# Mutations in a minibinder designed against Francisellaceae ferritin

The starting design was an 86-residue minibinder that laid its third and fourth helices against a mostly helical surface of ferritin from Francisellaceae. All structures, and every gain, loss or neutral effect described here, were computed rather than measured.

Target sequence: MISKRLLYALNDQFNYELESANIYLAMAGYTADLGLGGFTNWFMAQYEEELFHAKKIMKFISDKNGRIEVKSVAAPQNNFNSLLEVFQATLVHKQEVSTRFYDLMNIALEEKEHSTKSFLQWFIDEQVEEATVGDMINKIKFVKDSGLYLLDQEAAKRNFNAPSL

Starting binder sequence: SRLRRNLRKLEDLLKKFPKNPDALKKFIKFFKENFGNEAFSKILERNARRINSTSDPFERYRLFKQFKFTFKFIAKELLEEEEEEQ

Modelled complex:
């Protein structure tokens, strides 16, 4: 039922979510090295979210009688010049993810593939988090180095509870 | 401004793709040499490598559209940063 075009695009997104997980894991490693346990928690939560996204896409592909192809992914950046740079990279990456899901939705709409359209809506609805990252960037700029501990305590409160696949 | 001039040069390079397959390599080199943001450079470089390693022409063009949007977003962030520093 699902087209070869949609299958390739969904598989590409599956691998992109794995790459995204590695990106956030590297960011968690960087903040841990700085002694910022709250920000480390924040990026570990994001890491878990990306793994969940990959599993969700894999399940959908399998439900449509397709098969994922696991590909090599680029090594993420491990060294950053500042926490601000980490969050700027995060903001750009989240925008890139949003654009990718809108593009996938457009393919599904062009092909009138209603099950894929319905499946993708969950990801579209999930993409509101960019404002939260933007707010953190603004806070980091405002407090500079002297206030990072307070922002770290705020970041420590983040949780990810995986919903059902 | 120097930032705006450099961004326009990058936009001109993007117009040469896909006719000039080296345009993305030149884009990345120029970005790395003229912009002081390693994280943005790595994002764009990763995406350019993905485009160049994709053989399906439809998927390559889809990835290139994504690259342009990511660059536009990065450019917006850099311009906002310049304005805040004034």
């Amino acid at each position: 039922m699902i087209s070869k075009r949609l299958l390739y695009a969904l598989n590409d997104q599956f691998n992109y979510e794995l790459e995204s997980a590695n990106i956030y894991l590297a960011m968690a490693g960087y903040t841990a090295d700085l002694g910022l346990g709250g920000f480390t928690n924040w990026f570990m939560a994001q890491y878990e979210e990306e793994l969940f996204h990959a599993k969700k896409i894999m399940k959908f592909i399998s439900d449509k009688n397709g098969r994922i192809e696991v590909k090599s992914v680029a090594a993420p950046q491990n060294n950053f010049n500042s926490l601000l740079e980490v969050f700027q990279a995060t903001l750009v990456h989240k925008q890139e993810v949003s654009t990718r899901f809108y593009d996938l939705m457009n393919i599904a709409l062009e092909e009138k593939e209603h099950s894929t359209k319905s499946f993708l809506q969950w990801f579209i609805d999930e993409q509101v988090e960019e404002a939260t990252v933007g707010d953190m960037i603004n806070k980091i700029k405002f407090v500079k180095d002297s206030g990072l501990y307070l922002l770290d305590q705020e970041a420590a409160k983040r949780n990810f509870n995986a919903p059902s696949l | 401004s120097r930032l705006r001039r450099n961004l326009r040069k990058l936009e001109d390079l993007l117009k040469k793709f896909p006719k000039n397959p080296d345009a993305l390599k030149k884009f990345i080199k120029f970005f790395k040499e003229n912009f002081g943001n390693e994280a943005f450079s790595k994002i764009l470089e990763r995406n350019a490598r993905r485009i160049n390693s994709t053989s399906d022409p439809f998927e390559r063009y889809r990835l290139f559209k994504q690259f342009k949007f990511t660059f536009k977003f990065i450019a917006k962030e850099l311009l906002e940063e310049e304005e805040e520093e004034q």

Binder residues F40, I43, F73 and I74 gathered around target V92 in a hydrophobic patch. Beside it, binder R46, R50 and R62 formed salt bridges along an acidic stretch comprising target E19, E96 and D103, and binder N47 hydrogen-bonded to target E96. At the margins, binder A39 and K42 met target E85 and Q77, respectively, binder F58 rested on target R5, and binder E84 paired with target K141. Each design below was compared with its parent, the best design up to that point.

Design 1. Next to the parent, the variant with R to G at position 46 and F to S at position 69 was predicted to bind far worse. Binder R46 had formed salt bridges with target E19 and E96, and binder F69 had lain against target Q95 and T99. Glycine and serine probably could not replace that charge and bulk, although their effects were not separated. No reliable bound arrangement emerged, and the parent was kept.

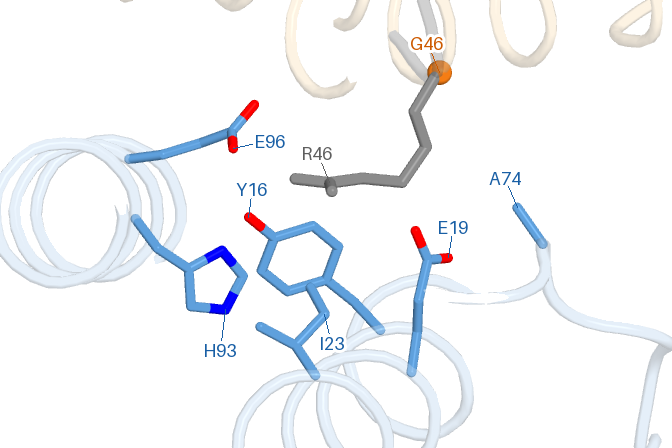
R to G at position 46, overlaid on the parent's pose near target E19, A74 and E96, with the old side chain gray, the new residue orange and target residues blue. Throughout, dashed lines are the polar contacts of just the one model drawn; the description keeps to bonds found in a majority of the models.

Design 2. After E to P at position 38, the binder likely bound much more loosely. Binder E38, in a loop, had only grazed target Q77, N81 and E85, yet the variant could not be placed with confidence. Proline may have constrained the loop unfavorably in this particular sequence, but the contacts did not explain the loss. The mutation was dropped.

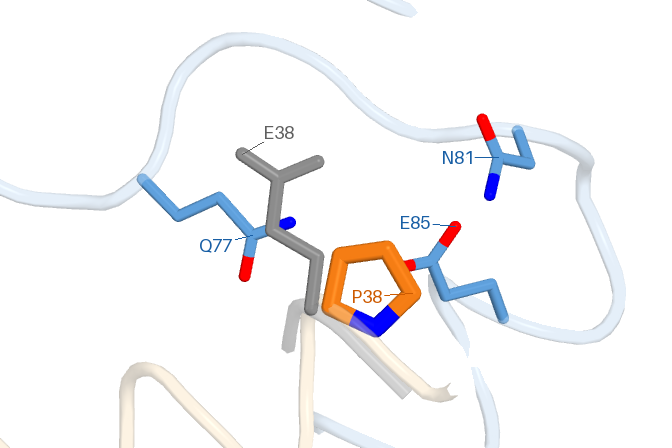
E to P at position 38, with target Q77, N81 and E85.

Design 3. The computed call for N to I at position 47 was a large loss of binding. On helix 3, binder N47 had hydrogen-bonded to target E96. Isoleucine has no side-chain donor and plausibly left that carboxylate facing a nonpolar group. The modelled complex became uncertain, and asparagine was retained.

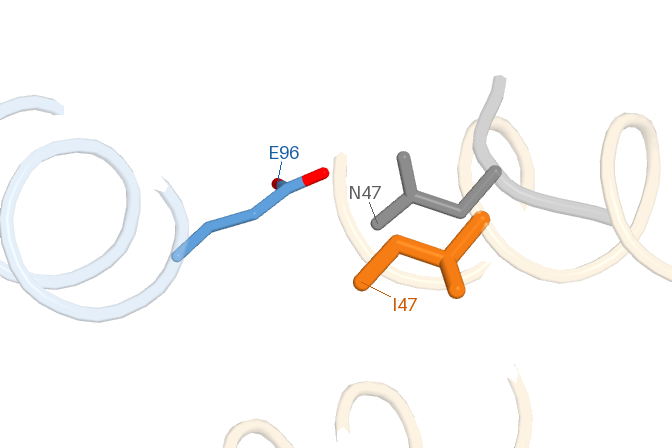
N to I at position 47, with target E96.

Design 4. N to I at position 52 was expected to raise affinity for the target. Neither residue at this helix 3 position touched the target consistently. Elsewhere, binder T70 came to rest on target E96, while binder F69 lost contact with target Q95. The benefit was presumably indirect, perhaps arising within the binder's own fold. This design became the parent.

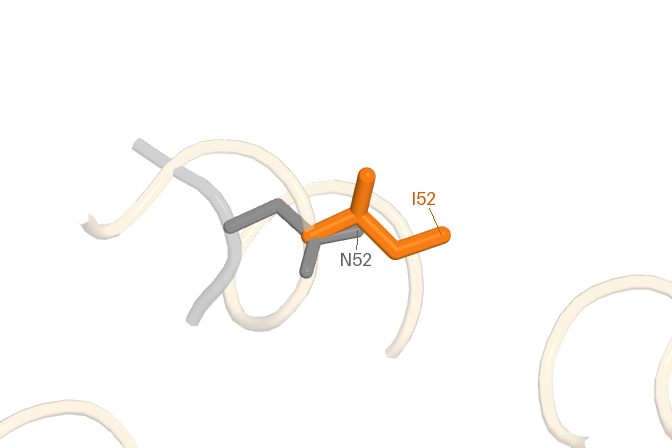
N to I at position 52, with no target residue near enough to be drawn.

Design 5. For L to H at position 63, the predicted binding outlook was strongly positive. On helix 4, leucine had brushed target R100, and histidine also lightly reached target D12. A polar side chain may have suited these charged neighbors, but such faint contacts hardly explained so large a gain. The wider interface also shifted: binder R50 settled against target Y16, and binder F58 against target R5 and I107. Hydrogen bonds to target E85 and Q88 disappeared, as did a salt bridge from binder R62 to target D12. The mutation was carried forward.

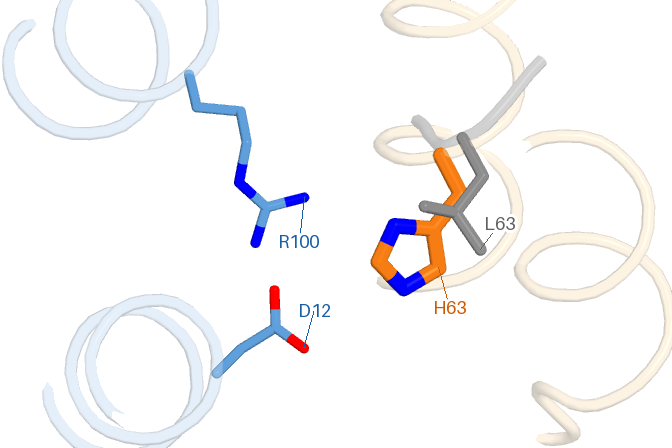
L to H at position 63, with target D12 and R100.

Design 6. The variant with H to N at position 63 and E to L at position 81 was modelled to be about as good a binder as the parent. Binder N63 kept a light touch on target R100 but not D12, and binder L81 remained at the fringe of target Q88 and K141, like the glutamate before it. These marginal contacts apparently allowed some latitude. Neither mutation was adopted.

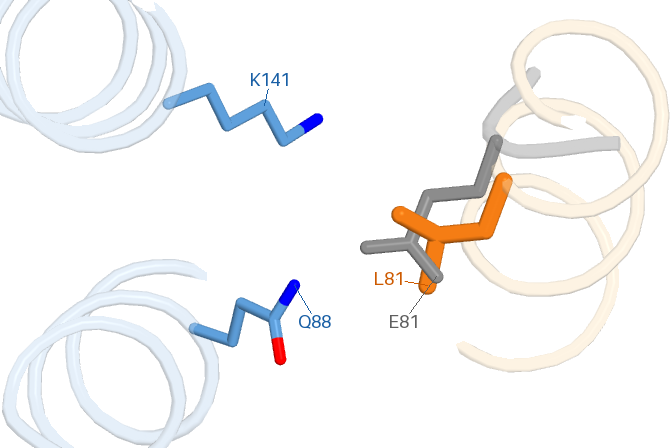
E to L at position 81, with target Q88 and K141.

Design 7. Next to the parent, the variant with A to E at position 39, K to N at position 42 and E to A at position 81 was predicted to bind much worse. Binder A39 had sat against target E85 and hydrogen-bonded to it through the backbone, so a glutamate there may have caused crowding and repulsion. The shorter binder N42 may also have failed to reach target Q77. Position 81, which had tolerated leucine, seemed a less likely cause. No dependable complex was obtained, and the parent stood.

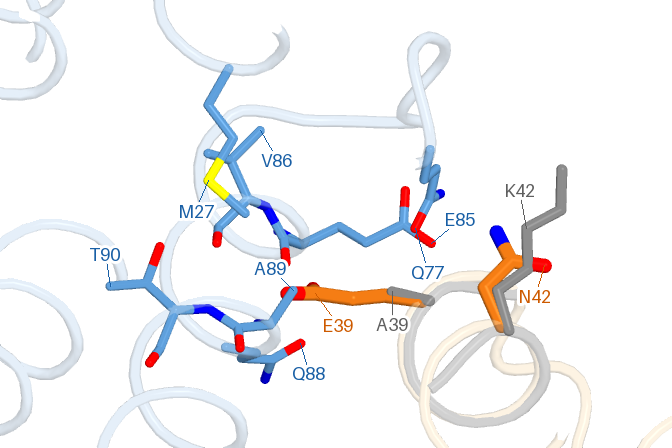
A to E at position 39 and K to N at position 42, overlaid on the parent's pose near target Q77 and E85.

Design 8. After E to D at position 81 and E to K at position 84, the binder likely bound as before. Position 84 exchanged its salt bridge with target K141 for a nearby like charge, while binder D81 took up a bridge to the same lysine. The changes on helix 4 may have offset each other, and neither was kept.

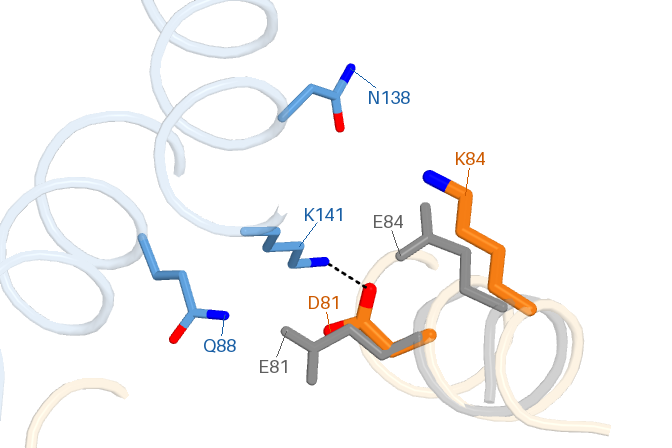
E to D at position 81 and E to K at position 84, with target Q88, N138 and K141.

Design 9. The computed call for E to R at position 38 with Q to I at position 66 was a gain. Binder R38 only skimmed target E85 and Q88, but it removed a negative charge from beside E85. On helix 4, binder I66 gave up glutamine's hydrogen bonds to target T99 and the R100 backbone, and lay against target E96, T99 and R100. Binder R62 regained its bridge to target D12, neared target R100 and left target I107. Reduced repulsion, nonpolar packing or both could have helped, and both mutations entered the parent.

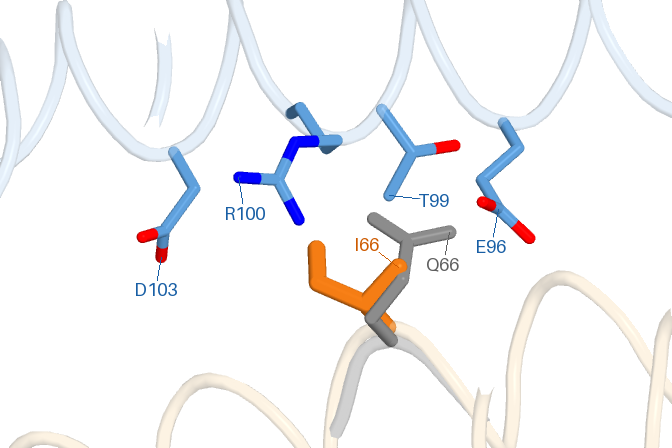
Q to I at position 66, with target E96, T99 and R100.

Design 10. H to N at position 63, F to S at position 69 and T to K at position 70 were together expected to lower affinity sharply. Binder F69 had covered target T99, and binder T70 had hydrogen-bonded to target E96. Since asparagine at 63 had been tolerated, suspicion fell on the lost ring or the long lysine, despite its complementary charge. The variant had no trustworthy placement and was discarded.

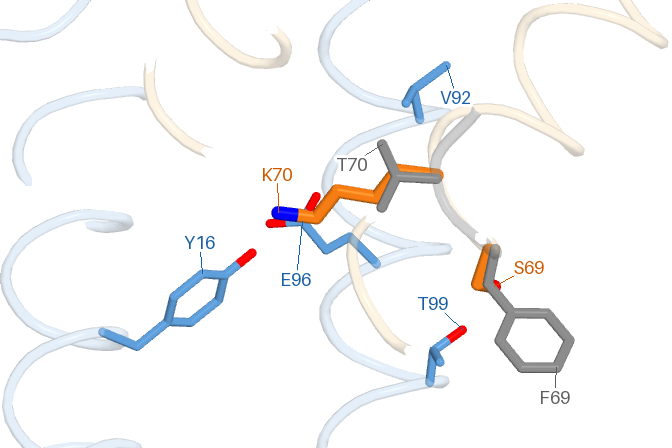
T to K at position 70 and F to S at position 69, overlaid on the parent's pose near target E96 and T99.

Design 11. For E to D at position 77, the predicted outlook was strongly negative. Binder E77 had made only glancing contact with target L91, yet shortening it left the bound position unresolved. The contacts offered no explanation, though aspartate's lower helix propensity might have unsettled helix 4. The parent was unchanged.

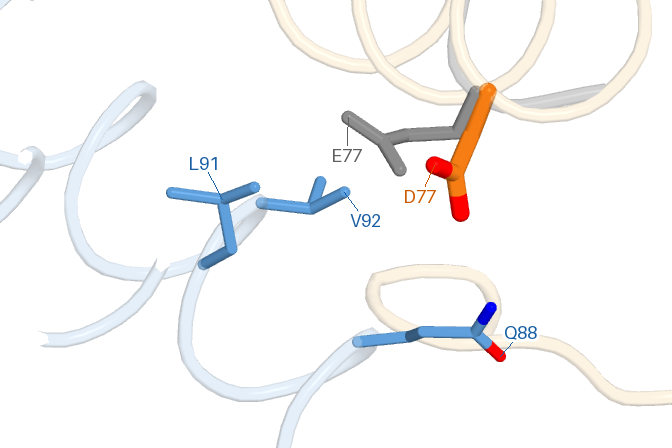
E to D at position 77, overlaid on the parent's pose near target Q88, L91 and V92.

Design 12. The variant with R to Y at position 62, T to Y at position 70 and F to V at position 73 was modelled as a far worse binder than the parent. Tyrosine could not reproduce the salt bridges from binder R62 to target D12 and D103. The other mutations put at risk the hydrogen bond to target E96 and the packing against target Q95. Any of these could have mattered. No convincing complex formed, and the design was set aside.

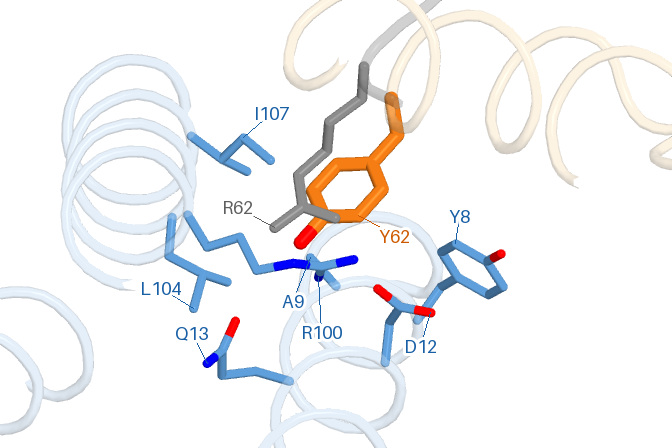
R to Y at position 62, with target D12, R100, L104 and I107.

Design 13. Next to the parent, the variant with R to P at position 38 and N to E at position 47 was predicted to bind far worse. Binder P38 made only faint contacts, whereas binder E47 pressed a negative charge against target E96 in place of a hydrogen bond, suggesting repulsion. Binder T70 also lost its bond to target E96, and binder I66 parted from target T99. Neither mutation was retained.

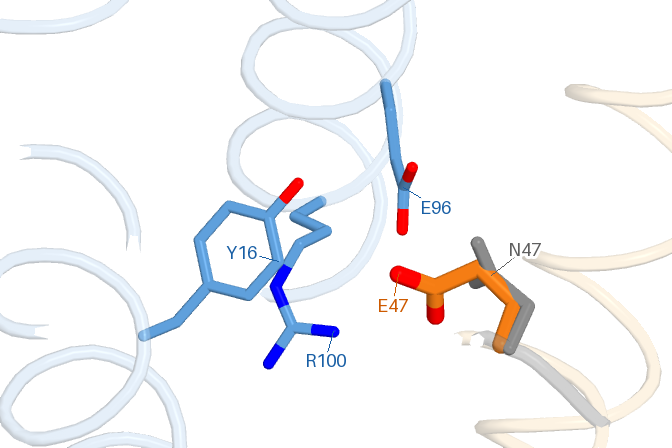
N to E at position 47, with target Y16, E96 and R100.

Design 14. After R to P at position 38 alone, the binder likely bound much as before. Proline grazed target Q77, N81 and E85, binder R50 gained a salt bridge to target E96, and binder I66 again left target T99. This implicated glutamate at 47 in the preceding loss and indicated that proline's cost in design 2 depended on context. Arginine stayed in the parent.

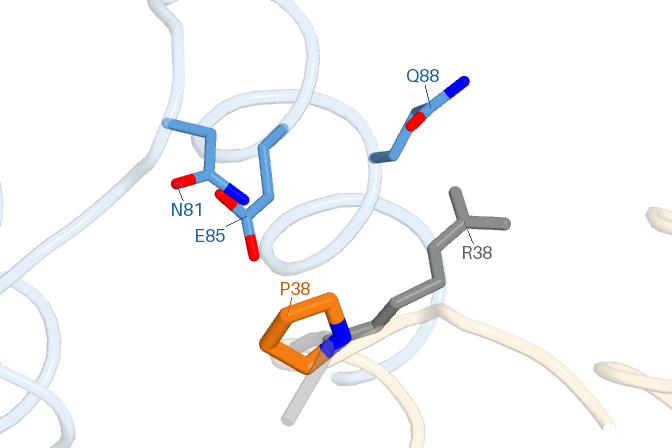
R to P at position 38, with target N81, E85 and Q88.

Design 15. The computed call for T to Y at position 70 was a large loss. Threonine had hydrogen-bonded to target E96, and the variant found no well-defined position on the target. Tyrosine also bears a hydroxyl, but on a ring that was probably too large for the site. This mutation alone might have sufficed for the loss in design 12. Threonine was kept.

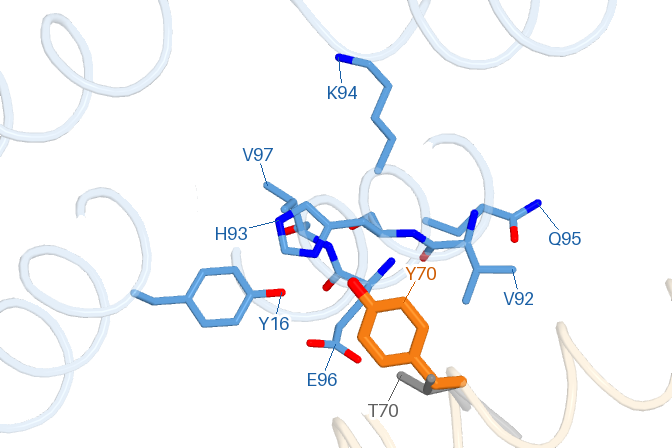
T to Y at position 70, overlaid on the parent's pose near target Y16, V92 and E96.

Design 16. R to H at position 50, E to K at position 59 and F to T at position 73 were expected to lower affinity greatly. Binder R50 had bridged to target E19 and leaned on target Y16, while binder E59 and F73 had touched target Y8 and Q95, respectively. The shorter, mostly neutral histidine, the reversed charge or the missing phenyl ring could each have contributed. The predicted complex was unreliable, and the parent remained.

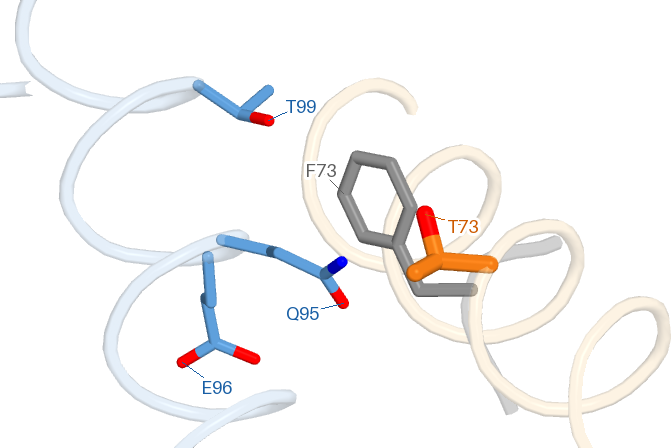
F to T at position 73, overlaid on the parent's pose near target Q95, E96 and T99.

Design 17. For E to M at position 59, K to R at position 65 and E to I at position 77, the predicted outlook was positive. Binder M59 extended its contact from target Y8 to A9 and D12, plausibly fitting better than an acid beside that aspartate. Binder R65 preserved the salt bridge to target D103, and binder I77 lightly met the hydrophobic target residues L91 and V92. Binder R62 also gained contact with target L104, while binder I66 lost target T99. No single mutation could be credited, and all were kept.

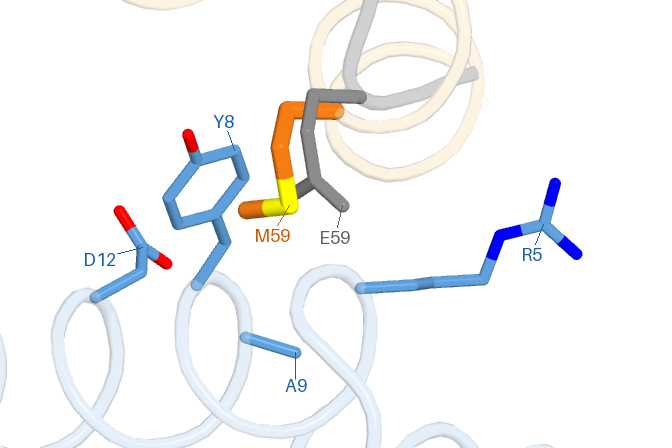
E to M at position 59, with target Y8, A9 and D12.

Design 17 was the best overall, with a confidently modelled interface and far better predicted binding than the start. Its new binder residues were R38, I52, M59, H63, R65, I66 and I77.

Final binder sequence: SRLRRNLRKLEDLLKKFPKNPDALKKFIKFFKENFGNRAFSKILERNARRIISTSDPFMRYRHFRIFKFTFKFIAKILLEEEEEEQ

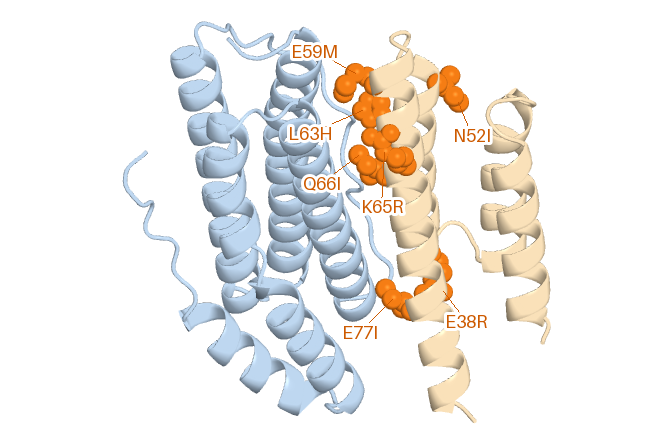
The final complex, with the target pale blue, the binder pale orange and side chains that differ from the start as orange spheres.

Overall, the predictions favored hydrophobic binder residues at 40, 43, 73 and 74 around target V92, and basic residues at 50, 62 and 65 facing target E19, D12 and D103, although none of these was tested alone. The clearest requirement was for compact hydrogen-bond donors, binder N47 and T70, at target E96. Binder A39, K42, R46 and F69 also stayed in the interface, and combinations that replaced them fared badly. Histidine at 63 and isoleucine at 52 each improved predicted binding despite little or no direct contact. Nonpolar residues at 59, 66 and 77 and arginine at 38 were favored as parts of combinations, while 81 and 84 accepted the changes made in designs 6 and 8. The predictions argued against a nonpolar or acidic residue at 47, bulk at 70 and aspartate at 77, and, less certainly, against an acid at 39 or small side chains at 69 and 73.